Side-chain changes in a minibinder against a bacterial N-acetyltransferase

The starting design was a helical minibinder of 65 residues, set against a bacterial N-acetyltransferase mainly through its second helix and the loop leading into it. All structures and binding outcomes here were computed, not measured.

Target sequence: MNKNLQTFPILITERLTLRKLSKNDSEEILQLRSNTEINKFLDRKPSKTLEDALNFIKSIIEDESNELFYWTITKTGEDKLIGTICLFDFLGGLKKCEIGYELLTEYNCQGIMIEAAKKVIGYAIETLGLKTIDAITHKHNQSSTRLLQKLNFKKLEDAVENNPNLILFRLTT

Starting design: MTEPRREAEELIKKLGDGAESWIIRYNIRRYLAKGDYESALALYEVAKEEGYDVEKLREEVERAR

Modelled complex:
């Protein structure tokens, strides 16, 4: 039971492979986490150095708890990280989690994130048995808001973390 | 300063620029899952003092103790 380690769930779409984060992703992780356009909508300190990115990667890849699924997004056949998508903050009694995602800006507007998110949501519902997926996004993040609407998440009116700039979107099954 | 509290402060400092509330919450849950309730409580309290959003774990941490 304590040794019931499963292989990381690699997910494959028509164009994409969603794989485990690795230390070899440090340059792209730094690019994502240092990007001012991306960070203006996120509550985090921007990464500045490759060591910052490596520390983040280590905090993710050393997890064996099944309380976090952190996928890197690649085009199938290529090893370059172009984005990330994750499921976190699991509440098992409520069969609920939160979803988060980021994409390198040069890959925007190509249908990549909606393709990845549909696959991850399908995994969450069909394999993990979840009934509710939450997404929290900044009210001015129009691309995230449009993505969530296309994925049939519904905007909730309640305040989020006492922060009027955040909107909670919810998908129920 | 207790040893669990010192370790909690060092964990957050080691995360550095990668410290985000969801990562802190994740680490608190790892301590709870291992039955290390003193470390879970210490990390919860340090994170609260430093302004991270950990309030959704309050009942879990207090009930586990």
């Amino acid at each position: 039971m304590n040794k019931n380690l499963q292989t990381f769930p690699i997910l494959i779409t028509e164009r994409l492979t969603l794989r485990k984060l690795s230390k070899n992703d440090s340059e792209e992780i730094l690019q994502l986490r240092s990007n001012t356009e991306i960070n203006k909508f996120l509550d985090r300190k921007p990464s500045k150095t490759l060591e910052d990115a490596l520390n983040f990667i280590k905090s993710i890849i050393e997890d064996e708890s099944n309380e976090l699924f952190y996928w890197t997004i690649t085009k199938t056949g290529e090893d370059k990280l172009i984005g990330t998508i994750c499921l976190f903050d699991f509440l098992g009694g409520l069969k609920k989690c939160e979803i988060g995602y980021e994409l390198l800006t040069e890959y925007n507007c190509q249908g990549i994130m909606i393709e990845a998110a549909k696959k991850v949501i399908g995994y969450a519902i069909e394999t993990l048995g979840l009934k509710t997926i939450d997404a929290i996004t900044h009210k001015h993040n129009q691309s995230s808001t449009r993505l969530l609407q296309k994925l049939n998440f519904k905007k909730l009116e309640d305040a989020v973390e006492n922060n009027p700039n955040l909107i909670l979107f919810r998908l129920t099954t | 300063m207790t040893e669990p509290r010192r370790e909690a402060e060092e964990l957050i400092k080691k995360l550095g620029d990668g410290a985000e509330s969801w990562i802190i919450r994740y680490n608190i849950r790892r301590y709870l899952a291992k039955g290390d309730y003193e470390s879970a409580l210490a990390l919860y309290e340090v994170a609260k003092e430093e302004g991270y959003d950990v309030e959704k774990l309050r009942e879990e941490v207090e009930r586990a103790r």

On the binder's second helix, Trp22 lay against target Leu68, Tyr70 and Phe88, Ile23 rested on target Phe56, and Tyr26 hydrogen-bonded to target Asp63. Salt bridges joined binder Glu20 to target Arg33 and Arg44, and binder Arg25 and Lys56 to target Asp89. Two binder acids sat near like charges, Asp17 beside target Asp52 and Asp53 beside target Glu161.

The first candidate, E20Y+R25K, was predicted to disfavor binding. Tyrosine removed the charge that had paired with target Arg33 and Arg44, while lysine offered target Asp89 a shorter cation. The binder could not be placed reliably, so weakened salt bridges are only a plausible explanation.

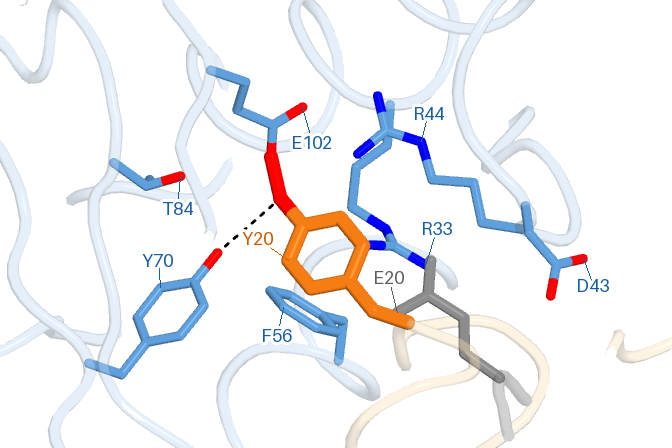
E20Y near target Arg33 and Arg44, with the old side chain gray, the new one orange and target residues blue. Dashes in these pictures mark polar contacts in a single prediction; the text goes by what most predictions agree on, which may be fewer bonds.

The prediction for E20Q+Y26R was unfavorable. Glutamine kept the shape of binder Glu20 without its charge, and arginine replaced a ring that had rested on target Asp63, Glu67 and Leu68. Again no trustworthy pose emerged to show what the new side chains did.

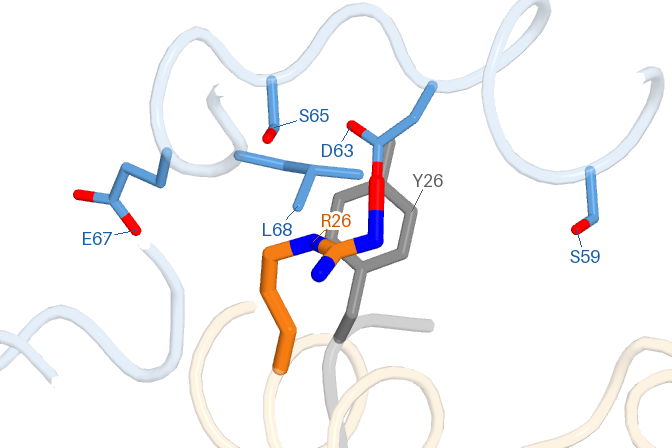
Y26R beside target Asp63, Glu67 and Leu68.

The W22L+Y26F form was computed to perform worse than the baseline. Leucine offered less surface to the target's hydrophobic patch, and phenylalanine lacked a hydroxyl for target Asp63. Either could have mattered, but this pose was also uncertain.

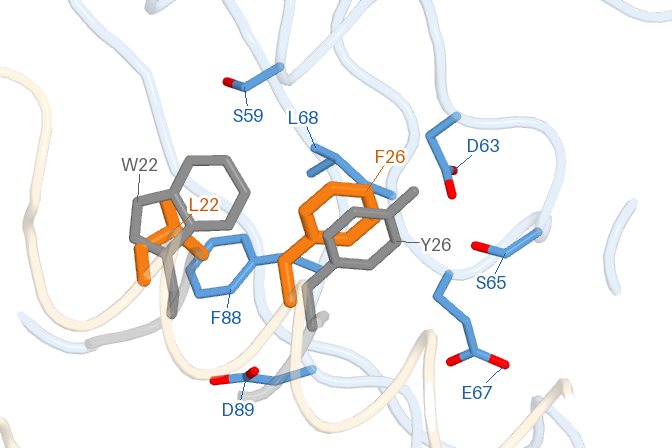
W22L and Y26F with target Asp63, Leu68 and Phe88.

Taken as a pair, D17N+Y26H appeared to favor predicted binding strongly and became the baseline. Binder Asn17 still lay against target Asp52, now without a like charge, and hydrogen-bonded to the backbone of target Pro46. Binder His26 preserved the hydrogen bond to target Asp63 and the contact with Leu68, and the backbone of binder Lys14 gained a bond to target Asn55. Relief of repulsion is an attractive explanation, although the two changes were not separated.

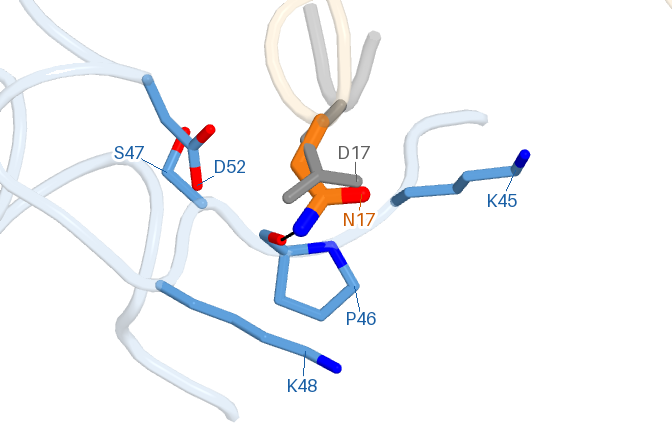
D17N among target Lys45, Pro46 and Asp52.

The computed effect of G18H+A19E was strongly unfavorable. The backbone of binder Gly18 had bonded to target Arg33, whereas histidine found no lasting partner. Binder residue 19 went from grazing target Arg44 and Lys45 to lying on Leu42, and the pose shifted. The binder also lost its Lys14 bond and a baseline salt bridge from Lys56 to target Glu161. The loop may have had no room for these larger residues where it sat.

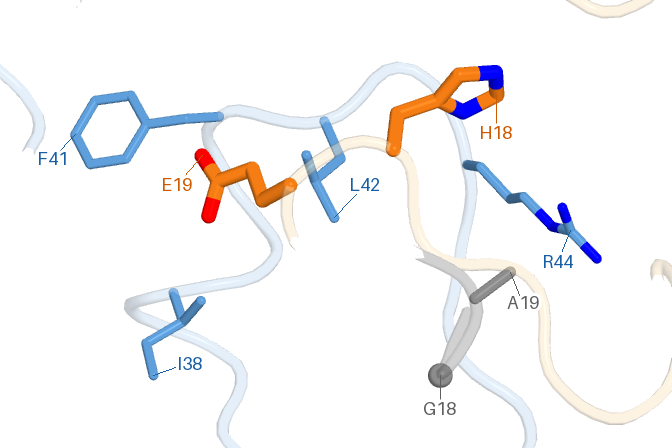
G18H and A19E near target Leu42 and Arg44, with the old binder laid onto the new pose.

Against the target, R6K+H26K was predicted to do worse than the baseline. Binder position 6 had no stable contact before or after. Binder Lys26 formed a salt bridge with target Asp63 and a hydrogen bond to the backbone of Ser59, but binder Lys56 lost target Glu161. The local contacts looked good and do not explain the decline.

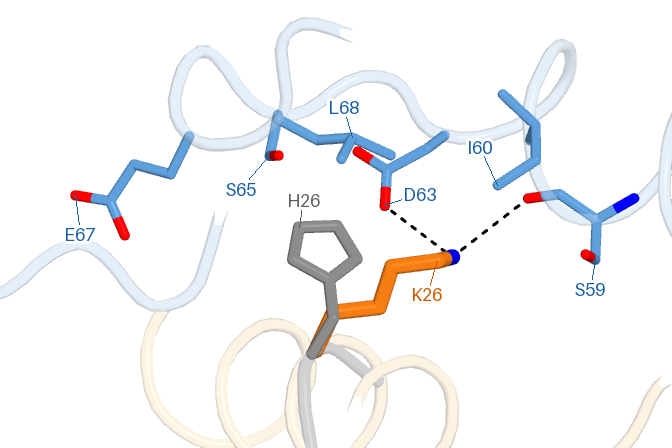
H26K with target Ser59, Asp63 and Leu68.

Together, I23E+R25I appeared in the model to disfavor binding heavily. Binder Glu23 gained a salt bridge to target Arg33 but brought a charge against Phe56, where shedding water was probably costly. Binder Ile25 could not keep the bridge to target Asp89, and the bond from binder Lys14 disappeared too.

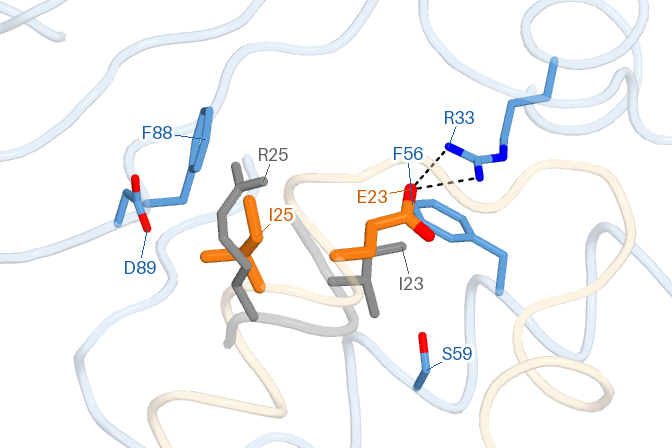
I23E and R25I with target Arg33, Phe56 and Asp89.

For G18I+S21K, the predicted effect was very unfavorable. Binder Ile18 kept the backbone bond to target Arg33 and pressed against Ser47, Asp52, Asn55 and Phe56. Binder Lys21 bridged to target Asp43 and Glu161, while binder Lys56 lost Glu161. Crowding in the loop or competition between the lysines may have outweighed the added contacts.

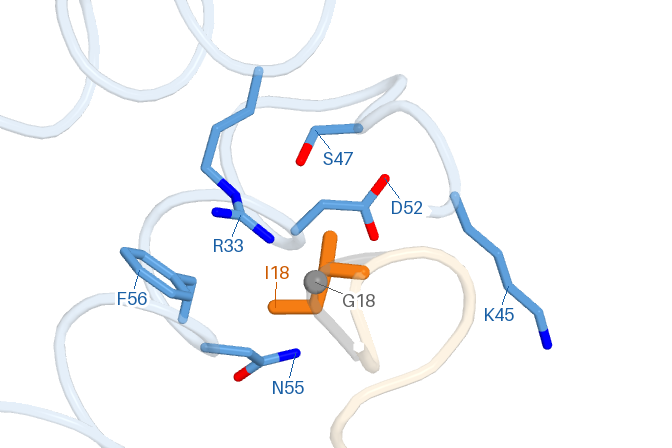
G18I among target Arg33, Asp52, Asn55 and Phe56.

The E20L+R29F form fell far below the baseline in predicted binding. Leucine gave up the salt bridges to target Arg33 and Arg44, and phenylalanine traded binder Arg29's bridge to target Asp89 for contact with Leu91. Binder Lys56 and Leu57 also settled on target Leu91, with Lys56 losing target Glu161. The new packing apparently could not replace the charge pairs.

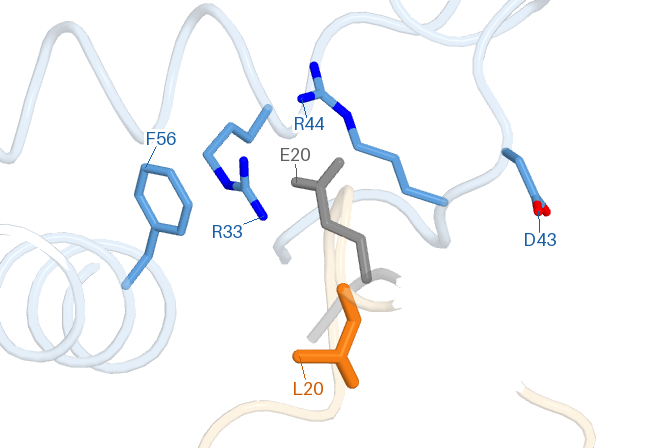
E20L near target Arg33 and Arg44.

In combination, R25K+R29I was modelled as strongly disfavoring binding. Both binder arginines had bridged to target Asp89. Lys25 now hardly reached it, Ile29 merely lay against it and target Leu91, and binder Lys56 again lost target Glu161. Keeping a positive charge at position 25 did not preserve the bridge, perhaps because it needed arginine's reach.

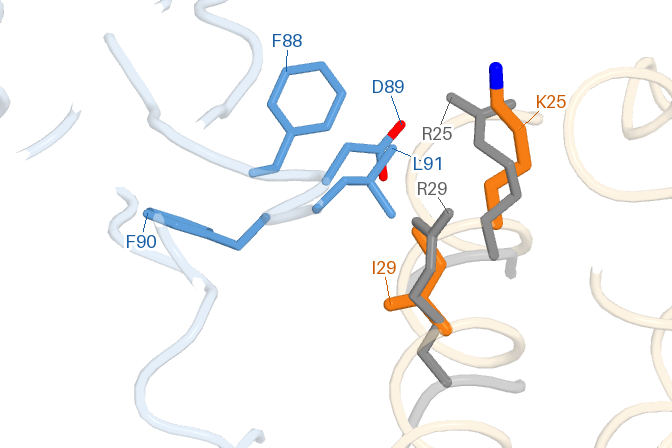
R25K and R29I beside target Asp89 and Leu91.

The prediction for N17R+K56R was favorable, and both changes entered the baseline. Binder Arg17 kept the bond to target Pro46 and stretched along Lys45, Ser47, Lys48 and Asp52, despite the like charge of Lys48. On the binder's fourth helix, Arg56 added target Glu98 to the bridges with Asp89 and Glu161, as suits a broad guanidinium group among acids. These gains seem to have outweighed the loss of backbone bonds from binder Lys14 and Gly18.

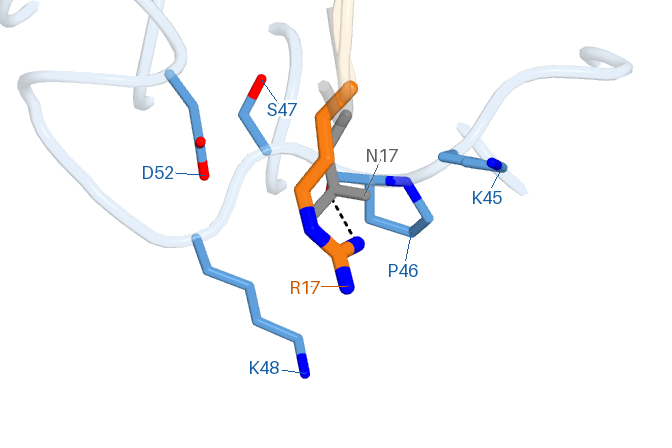
N17R alongside target Lys45, Pro46, Lys48 and Asp52.

The E20L+W22V candidate was computed to perform far worse than the baseline. Binder Leu20 left the target's arginines for Phe56. Binder Trp22 had spanned target Ile60, Leu68, Tyr70 and Phe88, but the small valine reached only Phe88. The pose moved and binder Arg17 lost target Pro46 and Asp52, suggesting that one or both replaced residues had anchored the binder.

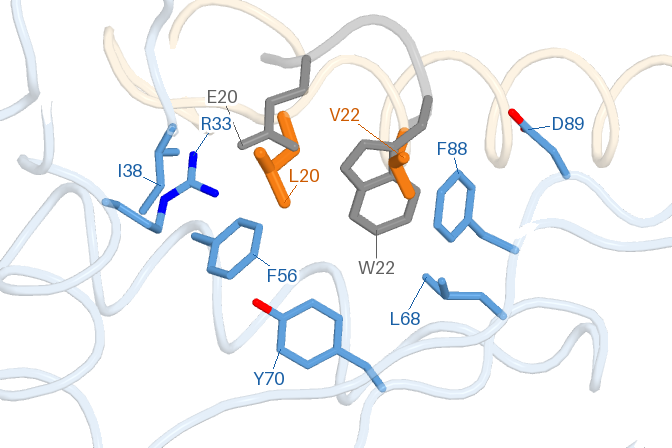
E20L and W22V with target Arg33, Phe56, Tyr70 and Phe88.

Taken together, R17N+G18A appeared neutral for predicted binding and was not kept. Binder Asn17 retained the bond to target Pro46 but gave up Ser47 and Lys48. The methyl group of binder Ala18 met target Asn55 and Phe56, and binder Trp22 also reached Phe56. A loss and a gain may have cancelled.

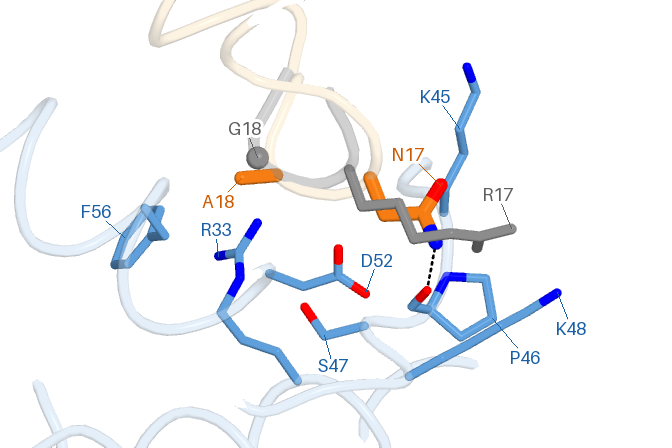
R17N and G18A near target Pro46, Asp52 and Phe56.

The modelled effect of W22K+R56Y was severely unfavorable. Binder Lys22 touched only target Cys86 and Phe88, putting a charge where a broad ring had covered hydrophobic side chains. Binder Tyr56 lost the bridges to the target's acids. Both losses probably hurt, and gains elsewhere, including a restored bond from binder Gly18 to target Arg33, did not compensate.

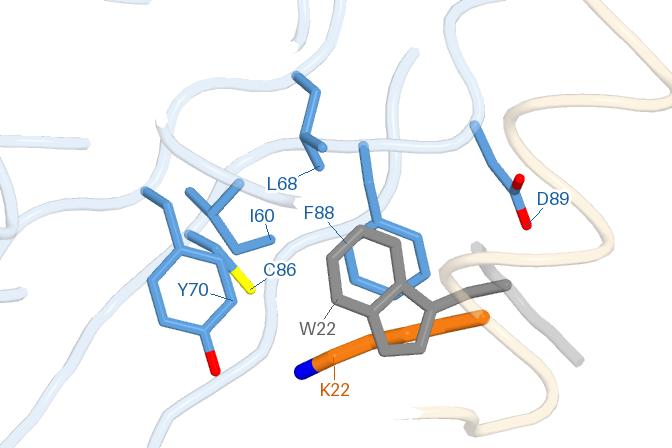
W22K among target Leu68, Tyr70, Cys86 and Phe88.

The R17H+E60L form was expected to bind less well than the baseline. Binder His17 held the backbone bond to target Pro46 but no longer lay against Lys45 or Asp52. Binder Glu60 had only brushed target Leu91, and leucine made no persistent contact. The clearer loss was at position 17, though the other change may have contributed.

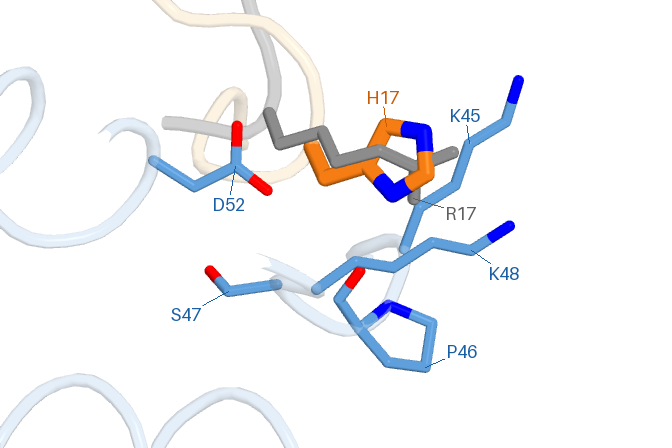
R17H with target Pro46, Ser47, Lys48 and Asp52.

As a pair, R17F+R25E was predicted to disfavor binding sharply. Binder Phe17 rested on target Lys48 and Asp52 but had no side-chain donor for Pro46. Binder Glu25 turned a salt bridge with target Asp89 into a likely repulsion. New backbone hydrogen bonds from binder Gly18, Ala19 and Ser21 were evidently not enough.

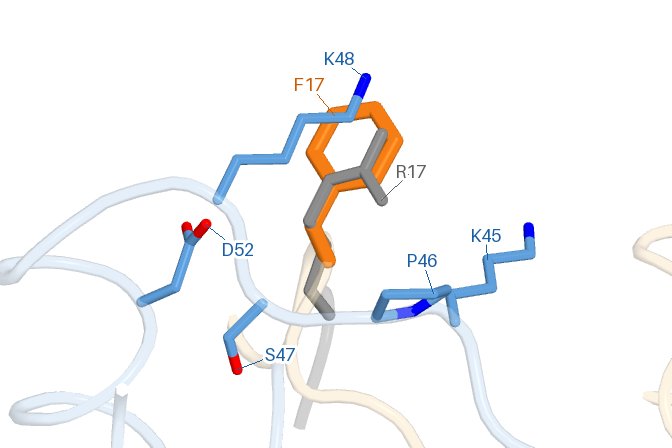
R17F beside target Pro46, Lys48 and Asp52.

For L15E+R56P, the computed effect was strongly unfavorable. Binder position 15 only skimmed target Ser59 in either form. Binder Pro56 abandoned target Asp89, Glu98 and Glu161 and, lacking a backbone amide hydrogen, may have disturbed its own helix. Binder Arg17 also lost its bond to target Pro46.

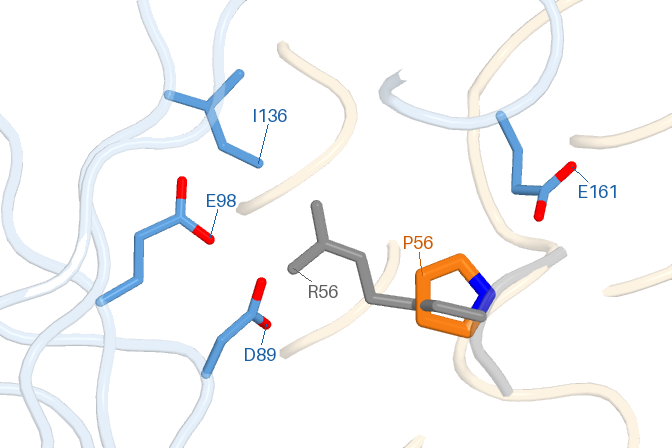
R56P with target Asp89, Glu98 and Glu161.

Against the target, G18A+N27Q was predicted to outperform the baseline and replaced it. Binder Ala18 again met target Asn55 and Phe56, and binder Trp22 again gained Phe56, this time with Arg17 retained. Binder position 27 had no steady partner either way. Snug packing around target Phe56 is the likelier explanation, but an indirect effect of glutamine cannot be excluded.

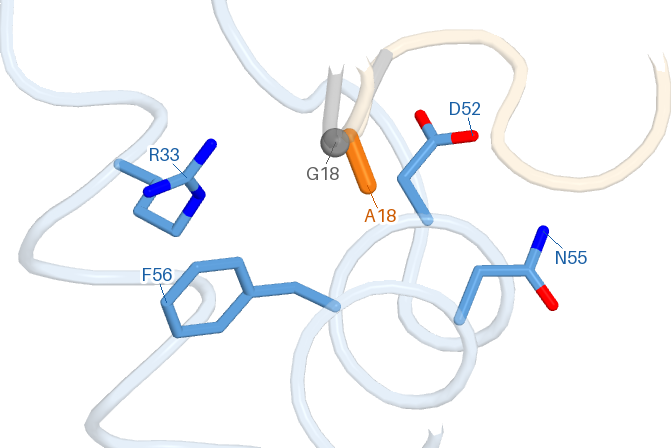
G18A near target Asn55 and Phe56.

Jointly, A18G+E20F appeared to disfavor predicted binding greatly. Binder Gly18 made backbone bonds to target Arg33 and Lys45, and binder Lys14 regained target Asn55. However, the alanine's packing vanished, binder Trp22 lost target Phe56, and binder Arg17 lost target Asp52. Binder Phe20 still lay on target Arg44 but could not bridge to Arg33. Backbone bonds again seemed a poor exchange for side-chain contacts.

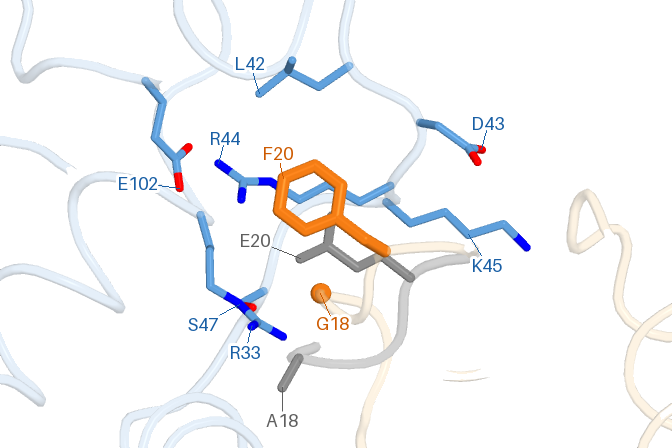
A18G and E20F near target Arg33, Arg44 and Lys45, with the old binder laid onto the new pose.

The best design overall was therefore the G18A+N27Q candidate, which carried D17R+G18A+Y26H+N27Q+K56R relative to the start. Its predicted binding was far better than the starting design's, and its interface was modelled with confidence.

Final design: MTEPRREAEELIKKLGRAAESWIIRHQIRRYLAKGDYESALALYEVAKEEGYDVERLREEVERAR

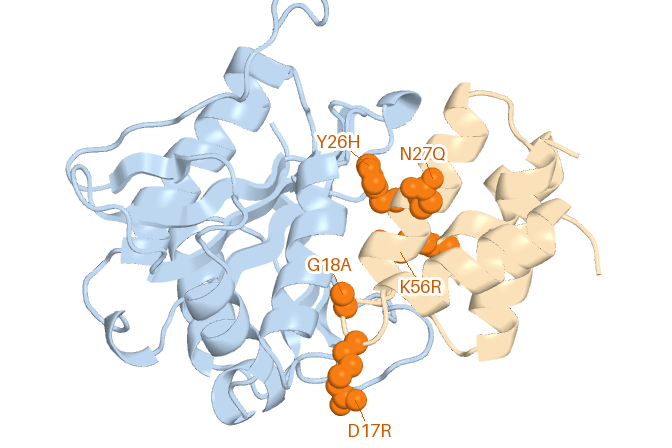
The final complex, with the target pale blue, the binder pale orange and side chains that differ from the start as orange spheres.

The predictions favored a hydrophobic center, with binder Trp22 spread over target Phe56, Ile60, Leu68, Tyr70 and Phe88, and binder Ile23 and a small Ala18 against Phe56. Around it they favored matched charges: binder Glu20 facing target Arg33 and Arg44, binder Arg25 and Arg29 on target Asp89, and binder Arg56 among target Asp89, Glu98 and Glu161. Binder position 17 did best as arginine or asparagine, bonding to the backbone of target Pro46 while lying against Asp52. Target Asp63 was served by a hydrogen bond from binder His26 and a salt bridge from binder Arg30.

Because changes came in pairs, these individual preferences remain inferences. On the binder, the predictions argued against an acid at 17, 23 or 25, a bulky residue at 18, replacing Trp22, and removing the charges at 20, 25, 29 or 56, even when new contacts appeared in return.